# Recognition of a Halococcus DUF2087 protein by a nanobody

The site on this DUF2087 domain-containing protein from Halococcus poses a mixed chemical problem. Its strands expose aromatic rings, while acidic and basic side chains lie close by on both strands and helices. A binder must cover the nonpolar surface and also accommodate charges of both signs.

Target sequence: MPVSGQDWEEDGMKRNSIVGKISRFLENDHPKAHSISDIMVEFKEKNSDFPDREYIAVRVELLLNSGDIEARYLEDEDRFYYRSAED

Starting nanobody (VHH): QVQLQESGGGLVQPGGSLRLSCAASGRTFSTYESSWFRQAPGKEREFVATAFWSGAVTFYADSVQGRFTVSRDNAKNTVYLQMNSLKPEDTAVYYCAIIPLSSSTFRDAYWGQGTQVTVSS

Here is the predicted structure of the unmutated complex.
């Protein structure tokens, strides 16, 4: 979900909304799994105020820690992919 | 510019434990992906364990789940692999790898030189 100019100005930096956007994207696209780069592309296409890779990665880790998403290492890609957890 | 040095390998009996260390020098990282891989003679290198960016979340290959624990001490710029309940099939050269956030793949990781682990009676 893009951040409106109104939301930006009212709070300055709404860092918590990024974790919610990542979670909703992965839920909506389940069962497809996404790398950090895929998530970055999704946000870059929808939001010119794109957070850097580190910011996205830390939010993905928060979602992993809460159990909202899961990770899998894909040998053919030499990287991790993430998707919403089914509970 | 980043150099990784593994230590802690050796010979151990089945059921034993070892703790591997991977000290990074040349740069301090606050957010990085750190992993352990291993390679037995005549086999391809395989993934063992990773600690994600802050170190709070970890992930393990099925073959070591429940026996190995990855951790790190950011103050010492060091990554650890605690290996318990060791089996002969764990015999390999163990490598640590650190992926800077600018990369999403282990092809671009910094790699250590490896440390030998031998599990034998």
């Amino acid at each position: 979900m893009p951040v409106s100019g109104q939301d930006w100005e009212e709070d300055g930096m709404k860092r918590n909304s990024i974790v919610g956007k990542i979670s909703r994207f992965l839920e909506n696209d389940h069962p497809k799994a996404h790398s950090i780069s895929d998530i970055m592309v999704e946000f870059k296409e929808k939001n010119s105020d794109f957070p850097d890779r580190e910011y996205i990665a830390v939010r993905v880790e928060l979602l992993l820690n809460s159990g909202d998403i899961e990770a899998r290492y894909l040998e053919d890609e030499d990287r991790f992919y993430y998707r919403s957890a089914e509970d | 510019q980043v150099q990784l040095q593994e230590s802690g390998g050796g010979l151990v009996q089945p059921g034993g434990s070892l703790r591997l260390s991977c000290a990074a020098s040349g740069r301090t990282f606050s957010t990085y992906e750190s992993s352990w891989f291993r390679q037995a003679p005549g086999k391809e290198r395989e993934f063992v364990a990773t600690a994600f960016w802050s170190g709070a979340v970890t992930f393990y290959a099925d073959s070591v789940q429940g026996r190995f624990t990855v951790s790190r001490d950011n103050a010492k710029n060091t990554v650890y692999l605690q290996m318990n309940s060791l089996k002969p099939e764990d015999t390999a050269v163990y490598y640590c790898a650190i992926i800077p956030l600018s990369s999403s793949t282990f092809r671009d990781a910094y790699w250590g030189q490896g440390t030998q682990v031998t599990v034998s009676s």

Residues are numbered sequentially along each chain, not by an antibody scheme. All structures and outcomes here are a model's predictions, not laboratory measurements.

At the outset, the binder's CDR2 lies against target Glu61, Leu64, Phe80 and Tyr82, and its framework covers Tyr73. CDR3 meets target Asp78 and Arg79, and CDR1 reaches Glu54. Each variant is built from, and compared with, the current lead, initially the starting nanobody.

## p.Ser104Leu and p.Arg107Tyr

In CDR3, binder Ser104 hydrogen-bonds to target Arg79, and binder Arg107 forms a salt bridge with Asp78, close to the like-charged Arg79. The edits are predicted to destabilize the complex and are dropped. No reliable pose emerges, though removing two polar interactions is a plausible cause.

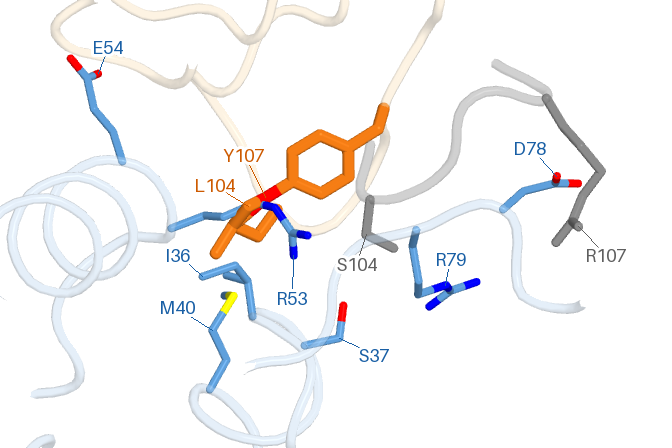
Both edits, p.Ser104Leu and p.Arg107Tyr, are overlaid on the earlier pose near target Asp78 and Arg79, with old side chains gray, new ones orange and target residues blue. Throughout, dashed lines are the polar contacts of just the one model drawn; the discussion ignores those that don't recur across predictions.

## p.Ala56Gly and p.Ser104Pro

Binder Ala56 in CDR2 hydrogen-bonds through its backbone to target Glu61, while Ser104 bonds to target Arg79. This variant ranks worse and is set aside. Its placement is uncertain. Glycine may loosen one loop, and proline may constrain the other while removing a hydroxyl.

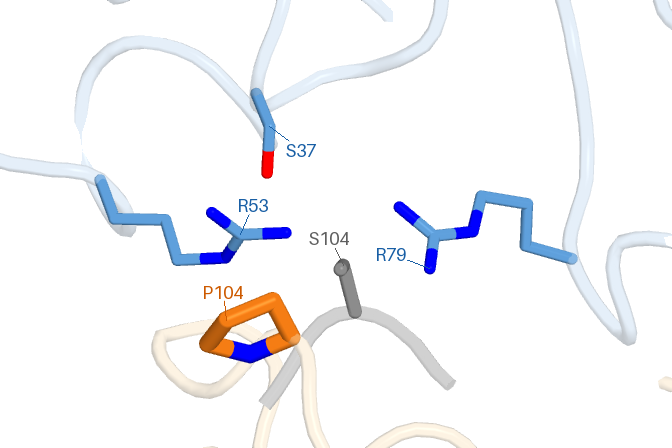
The p.Ser104Pro edit is overlaid on the earlier pose beside target Ser37, Arg53 and Arg79.

## p.Gly55Gln and p.Phe106Glu

Binder Gly55 in CDR2 only grazes target Glu61. Binder Phe106 in CDR3 rests on target Tyr73 and shares a main-chain hydrogen bond with Asp78. Predicted affinity falls, so the starting design stays. The model finds no dependable pose, but replacing a ring with a carboxylate near target Asp78 could sacrifice packing and add repulsion.

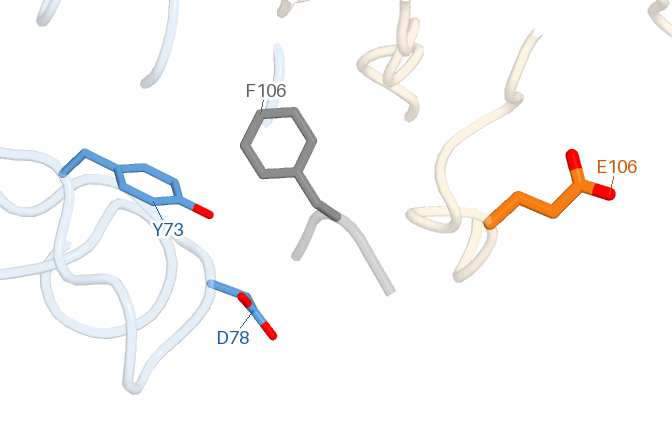
The p.Phe106Glu edit is overlaid on the earlier pose by target Tyr73 and Asp78.

## p.Ser30Tyr and p.Leu101Val

Binder Ser30 in CDR1 brushes target Glu54, against which Leu101 in CDR3 packs. The predicted effect is positive, and this variant becomes the current lead.

Binder Tyr30 makes no lasting contact, but Val101 touches target Arg53 as well as Glu54. In the framework, Arg45 gains a salt bridge to target Asp78, and Phe47 a backbone hydrogen bond to target Glu75. The binder may seat better overall, though neither edit can be credited alone.

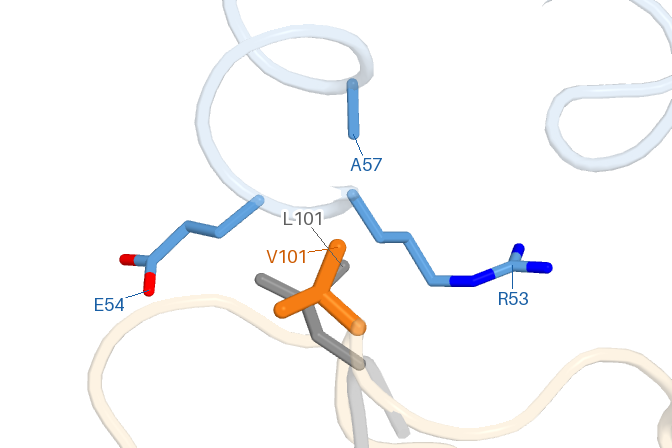
The p.Leu101Val edit appears with target Arg53, Glu54 and Ala57.

## p.Phe59Leu and p.Asp108Glu

Binder Phe59 in CDR2 now leans on target Phe80, while Asp108 in CDR3 has no persistent partner. The variant ranks better, and both edits are carried forward.

Binder Leu59 contacts target Ala71 and Phe80, Glu108 remains unengaged, and Val101 stops packing against target Arg53. A flexible aliphatic group may fit this strand surface better than a ring, although an indirect contribution from Glu108 is possible.

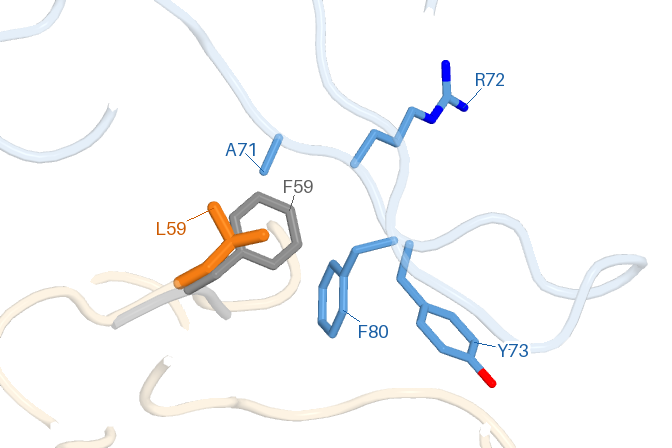
The p.Phe59Leu edit is shown against target Ala71, Arg72, Tyr73 and Phe80.

## p.Ser54Arg and p.Ser104Glu

Binder Ser54 in CDR2 hydrogen-bonds to target Glu61 through both backbone and hydroxyl. Ser104 now only skims target Ser37, Arg53 and Arg79. The pair is predicted to be deleterious and is not kept.

Binder Glu104 forms salt bridges with both target arginines and hydrogen bonds at Ile36 and Ser37. Binder Arg54 keeps the backbone bond but forms no salt bridge with Glu61. Meanwhile, binder Thr31 loses target Glu54, and Trp53 loses target Ile36. The bulky arginine may disturb its neighbors enough to outweigh the new bonds.

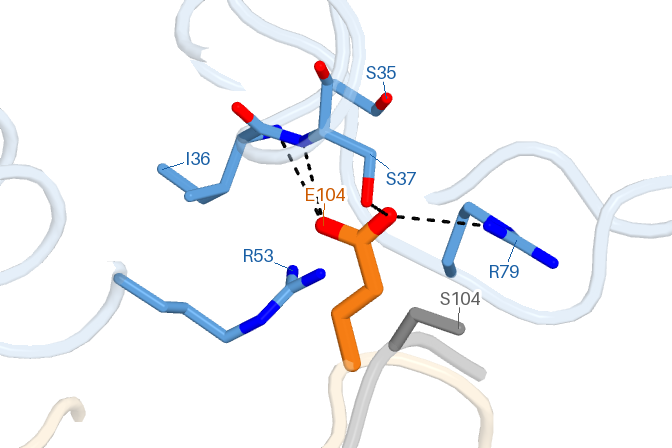
The p.Ser104Glu edit is shown among target Ser35, Ile36, Ser37, Arg53 and Arg79.

## p.Thr31Asp and p.Ser34Ala

In CDR1, binder Thr31 packs against target Glu54 and hydrogen-bonds to it, whereas Ser34 has no stable target contact. Predicted affinity falls sharply, and the edits are discarded. The binder adopts a different pose in which neither new residue holds the target. Repulsion between binder Asp31 and target Glu54 is a likely contributor.

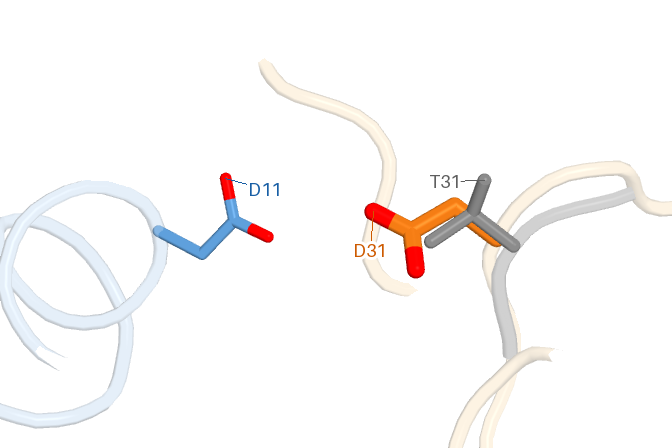
The p.Thr31Asp edit is drawn with target Asp11, with the old binder laid onto the new pose.

## p.Ser104Ile and p.Arg107Ser

Binder Ser104 lies at the edge of target Ser37, Arg53 and Arg79, while Arg107 packs and pairs with target Asp78. The variant ranks far worse, leaving the current lead unchanged. No pose can be trusted. As in the first variant, a hydrocarbon at a polar site accompanies the loss of arginine, and either could be responsible.

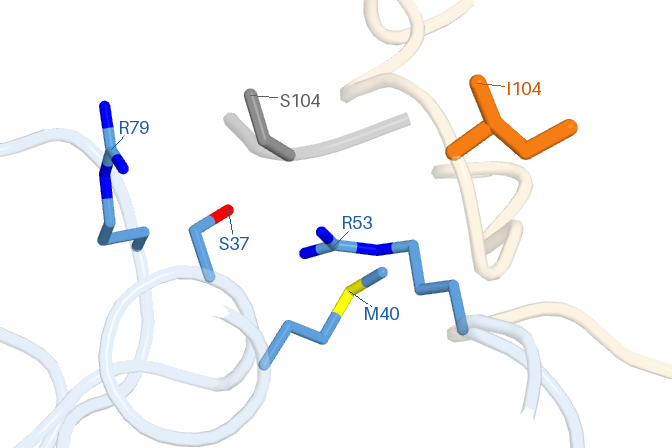
The p.Ser104Ile edit is overlaid on the earlier pose near target Ser37, Met40, Arg53 and Arg79.

## p.Glu33Ile and p.Ile99Gly

Binder Glu33 in CDR1 makes only glancing contact with target Phe80 and Tyr82. Ile99 in CDR3 makes no consistent contact. The predicted effect is strongly negative, and neither edit is retained.

Binder Ile33 packs against target Phe80, but the hydrogen bonds from binder Thr31 to target Glu54 and from the Val101 backbone to target Arg53 disappear. Ile99 may support the loops from within, which glycine cannot do.

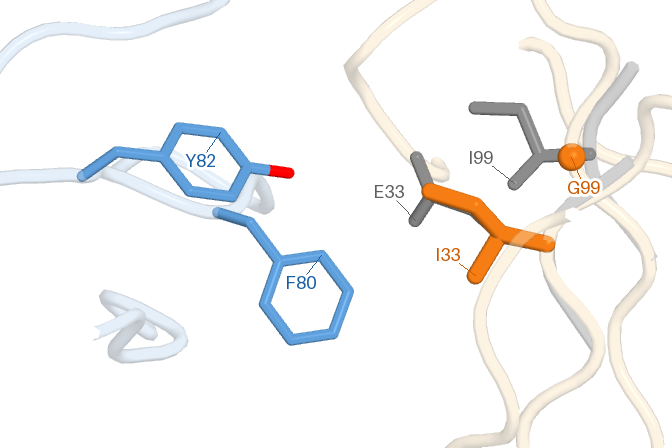
The p.Glu33Ile and p.Ile99Gly edits appear with target Phe80 and Tyr82.

## p.Thr31Val and p.Arg107Ser

These edits replace the binder's hydrogen-bond donor to target Glu54 and a salt-bridge partner of target Asp78. They are predicted to destabilize the complex greatly and are dropped.

Binder Val31 loses its hold, and Ser107 offers Asp78 only a backbone bond. Binder Ala56 also releases target Glu61. Valine resembles threonine in shape, which suggests that the hydroxyl matters, although the loss of arginine confounds the comparison.

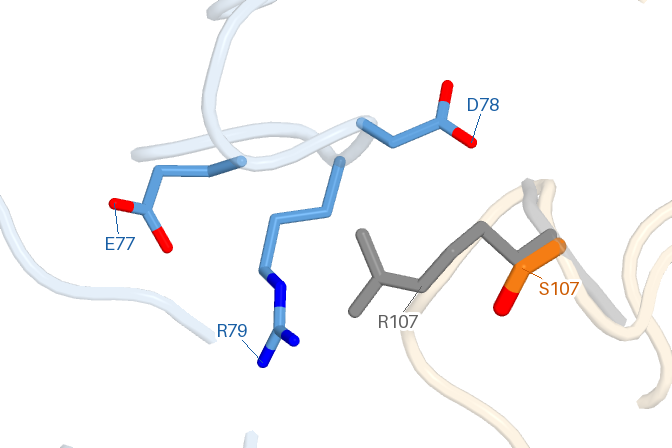
The p.Arg107Ser edit is shown beside target Glu77, Asp78 and Arg79.

## p.Glu33Leu and p.Ser104Glu

Binder Glu33 sits at the margin of target Phe80 and Tyr82, and Ser104 at the margin of target Ser37, Arg53 and Arg79. Predicted affinity rises, making this variant the current lead.

Binder Leu33 packs against target Phe80. Binder Glu104 again bridges target Arg53 and Arg79, hydrogen-bonding to the backbone of Ile36 and Ser37 and to the Ser37 side chain. A carboxylate suits this spot, where two positive charges flank the exposed amides at the start of a helix. Both edits plausibly help, and the earlier setback with Glu104 now points toward its companion, p.Ser54Arg.

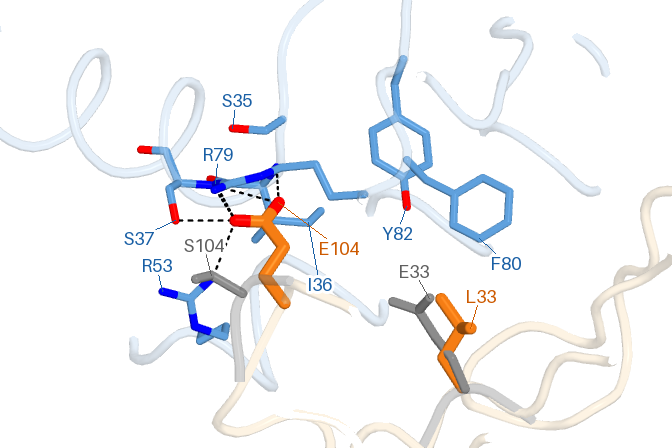
The p.Ser104Glu and p.Glu33Leu edits are shown with target Ile36, Ser37, Arg53, Arg79, Phe80 and Tyr82.

## p.Val57Ile and p.Glu104Val

Binder Val57 in CDR2 touches target Glu61, Leu64 and Asn65, with a backbone bond to Glu61. Glu104 holds the network just described. This variant ranks worse and is not adopted.

Binder Val104 hardly reaches the target arginines. Ile57 loses Leu64 and the backbone bond, and binder Ala56 also lets go of Glu61. Both sites probably suffer.

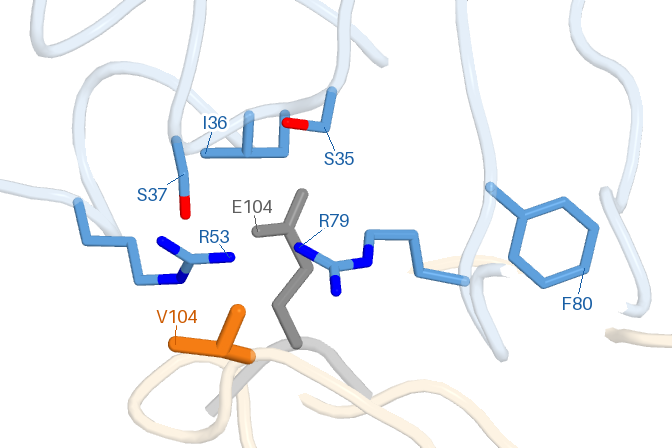
The p.Glu104Val edit appears among target Ile36, Ser37, Arg53 and Arg79.

## p.Phe52Ile and p.Phe106Thr

Binder Phe52 in CDR2 spans target Glu61, Leu64, Ala71, Phe80 and Tyr82. Phe106 covers target Tyr73, Asp78, Arg79 and Phe80, with a main-chain bond to Asp78. The predicted effect is negative, so both rings stay.

Binder Ile52 keeps only Glu61 and Leu64, while Thr106 scarcely meets the target and loses its main-chain bond. The smaller side chains apparently cannot cover the aromatic surface.

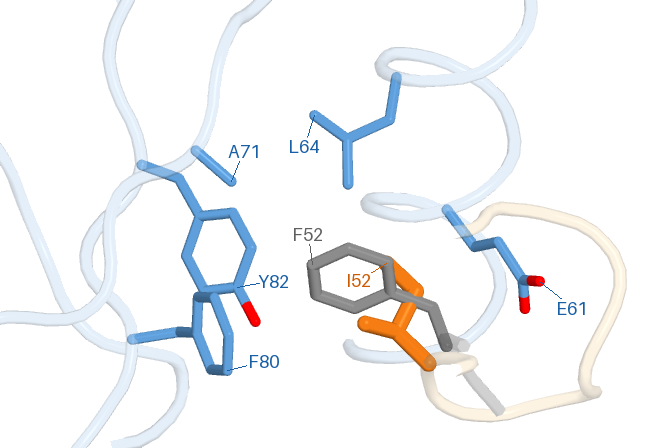
The p.Phe52Ile edit is shown with target Glu61, Leu64, Ala71, Phe80 and Tyr82.

## p.Phe52Arg and p.Thr105Asp

Binder Phe52 fills the patch between helix and strands, and Thr105 in CDR3 rests on target Arg79. Predicted affinity falls steeply, and the current lead stands.

Binder Arg52 pairs with target Glu61 and hydrogen-bonds to Tyr82, while Asp105 pairs with Arg79. However, the pose shifts, and packing against target Leu64, Ala71 and Phe80 is lost at binder position 52. The new salt bridges evidently fail to repay that nonpolar contact.

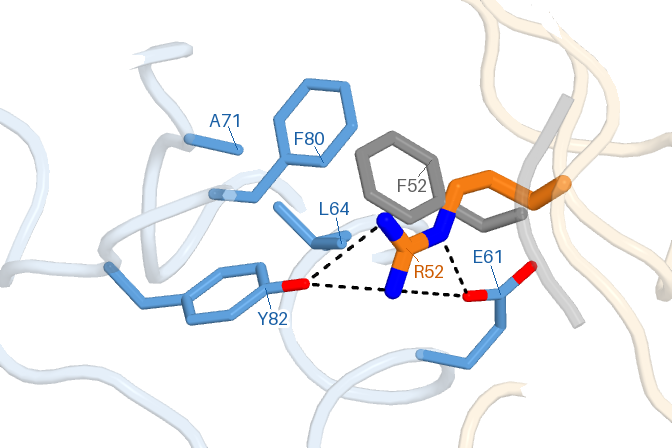
The p.Phe52Arg edit appears beside target Glu61, Leu64, Ala71, Phe80 and Tyr82.

## p.Trp53Arg and p.Val101Trp

Binder Trp53 in CDR2 lies on target Ala57 and makes a backbone bond to Glu61. Val101 touches target Glu54. The edits are predicted to be deleterious and are left behind.

The binder's new Arg53 forms a salt bridge with target Glu61, and Trp101 spreads over target Glu54, Ala57 and Val58. Binder Thr31 loses Glu54, however, and Phe52 loses target Phe80. The added bulk may displace established contacts.

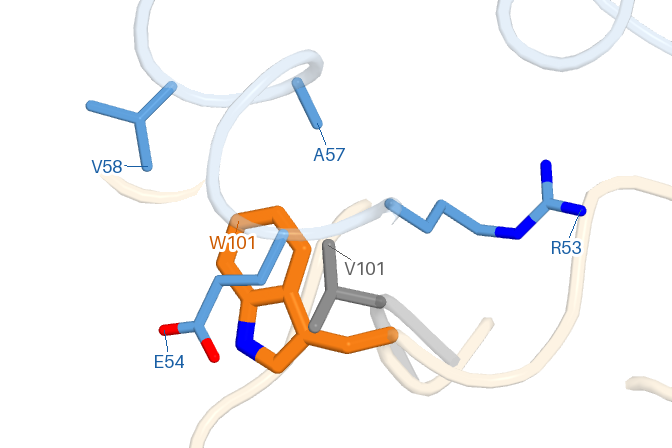
The p.Val101Trp edit is shown against target Arg53, Glu54, Ala57 and Val58.

## p.Leu33Ile and p.Thr50Ser

Binder Leu33 and, in CDR2, Thr50 both touch target Phe80. The pair is predicted to be neutral, and the current lead is retained. Both replacements keep that contact, while binder Trp53 adds packing against target Val60 and Tyr82. This tolerance of Ile33 makes p.Ile99Gly the likelier cause of the earlier large loss.

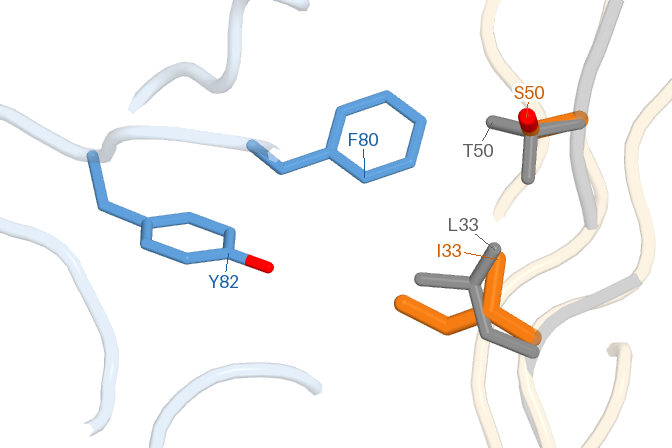
The p.Leu33Ile and p.Thr50Ser edits are drawn with target Phe80 and Tyr82.

## p.Ser54Asp and p.Ser102Gly

Binder Ser54 hydrogen-bonds to target Glu61, and Ser102 in CDR3 grazes target Arg53. The variant ranks about the same and is not carried forward.

Binder Gly102 remains peripheral. Asp54 brings a like charge near Glu61 but keeps the backbone bond, and binder Gly55 adds another. With Arg54 also considered, small size seems to matter more here than complementary charge.

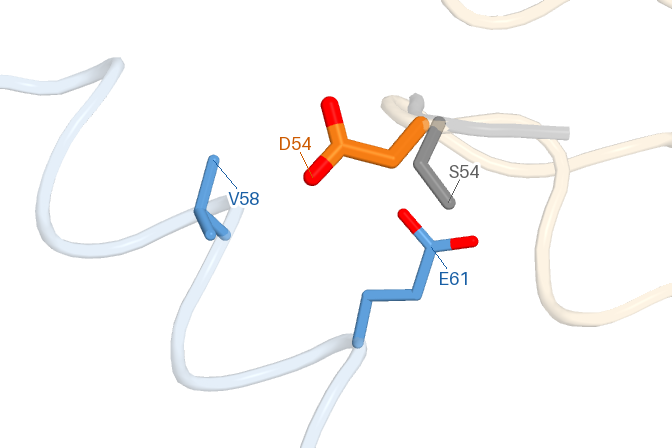
The p.Ser54Asp edit appears next to target Val58 and Glu61.

## p.Leu33Val and p.Phe106Tyr

Binder Leu33 contacts target Phe80, and Phe106 lies across target Tyr73, Asp78, Arg79 and Phe80. The edits are predicted to destabilize the complex and are dropped.

Binder Val33 seems too short to reach Phe80. Tyr106 keeps both aromatic partners and the main-chain bond but stops packing against Asp78 and Arg79. Binder Arg107 also loses its backbone bond to Asp78, so the added hydroxyl may nudge the loop.

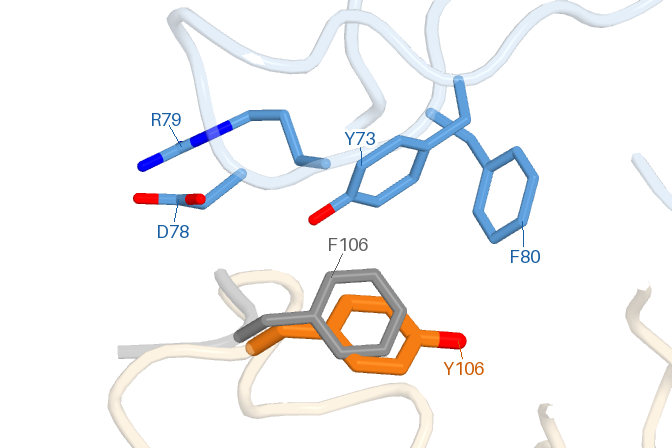
The p.Phe106Tyr edit is shown with target Tyr73, Asp78, Arg79 and Phe80.

## p.Phe52Val and p.Thr105Ser

Binder Phe52 reaches from target Glu61 and Leu64 to the strand aromatics, while Thr105 leans on target Arg79. This variant ranks far worse and is discarded.

Both smaller residues make only faint contact. Binder Trp53 loses its backbone bond to target Glu61, and Leu59 loses target Ala71. Removing the ring probably leaves a gap that unsettles CDR2.

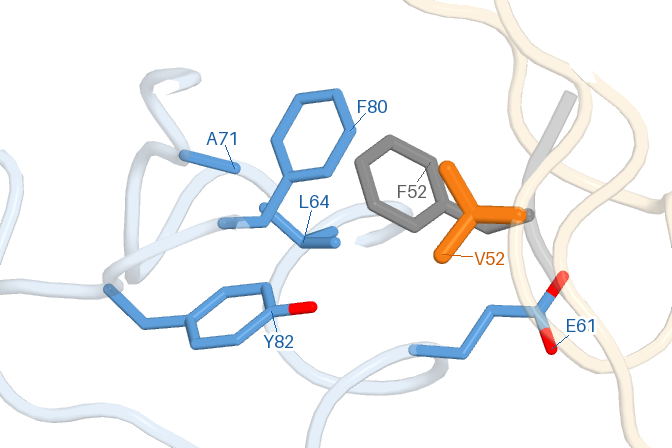
The p.Phe52Val edit is drawn with target Glu61, Leu64, Ala71, Phe80 and Tyr82.

## The resulting design

The best design overall combines p.Ser30Tyr, p.Glu33Leu, p.Phe59Leu, p.Leu101Val, p.Ser104Glu and p.Asp108Glu. It ranks far better than the start, and its interface is modelled with confidence.

Final sequence: QVQLQESGGGLVQPGGSLRLSCAASGRTFYTYLSSWFRQAPGKEREFVATAFWSGAVTLYADSVQGRFTVSRDNAKNTVYLQMNSLKPEDTAVYYCAIIPVSSETFREAYWGQGTQVTVSS

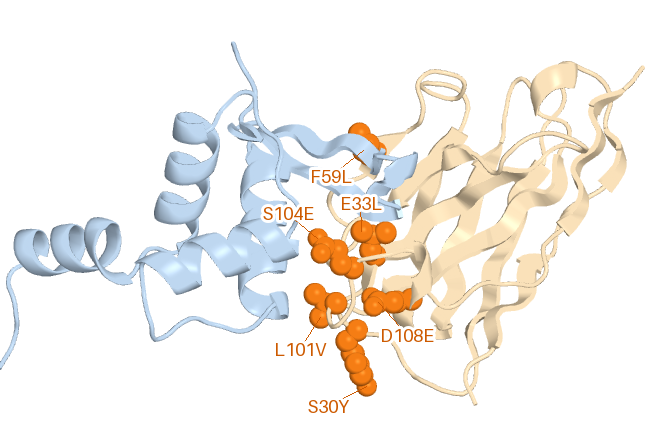
The whole final complex is shown with the target pale blue, the binder pale orange and side chains that differ from the start as orange spheres.

## What the target asks of a binder

The predictions favor a nonpolar core around target Tyr73 and Phe80. It is carried by phenylalanines at binder positions 52 and 106, with framework Phe37 and Phe47, leucine at 59, and leucine or isoleucine at 33.

Around that core, they favor glutamate at binder position 104 for target Arg53, Arg79 and the helix start, and threonine at 31 for target Glu54. Binder Arg45 and Arg107 attend target Asp78. Target Glu61 is held largely by the CDR2 backbone, with a small residue at binder position 54.

Because every edit comes paired, these preferences are inferences. The predictions argue against shrinking either CDR phenylalanine, placing a hydrocarbon at binder position 104, adding bulk at 54 or 101, or hollowing out 99. They also disfavor trading established packing for a new salt bridge.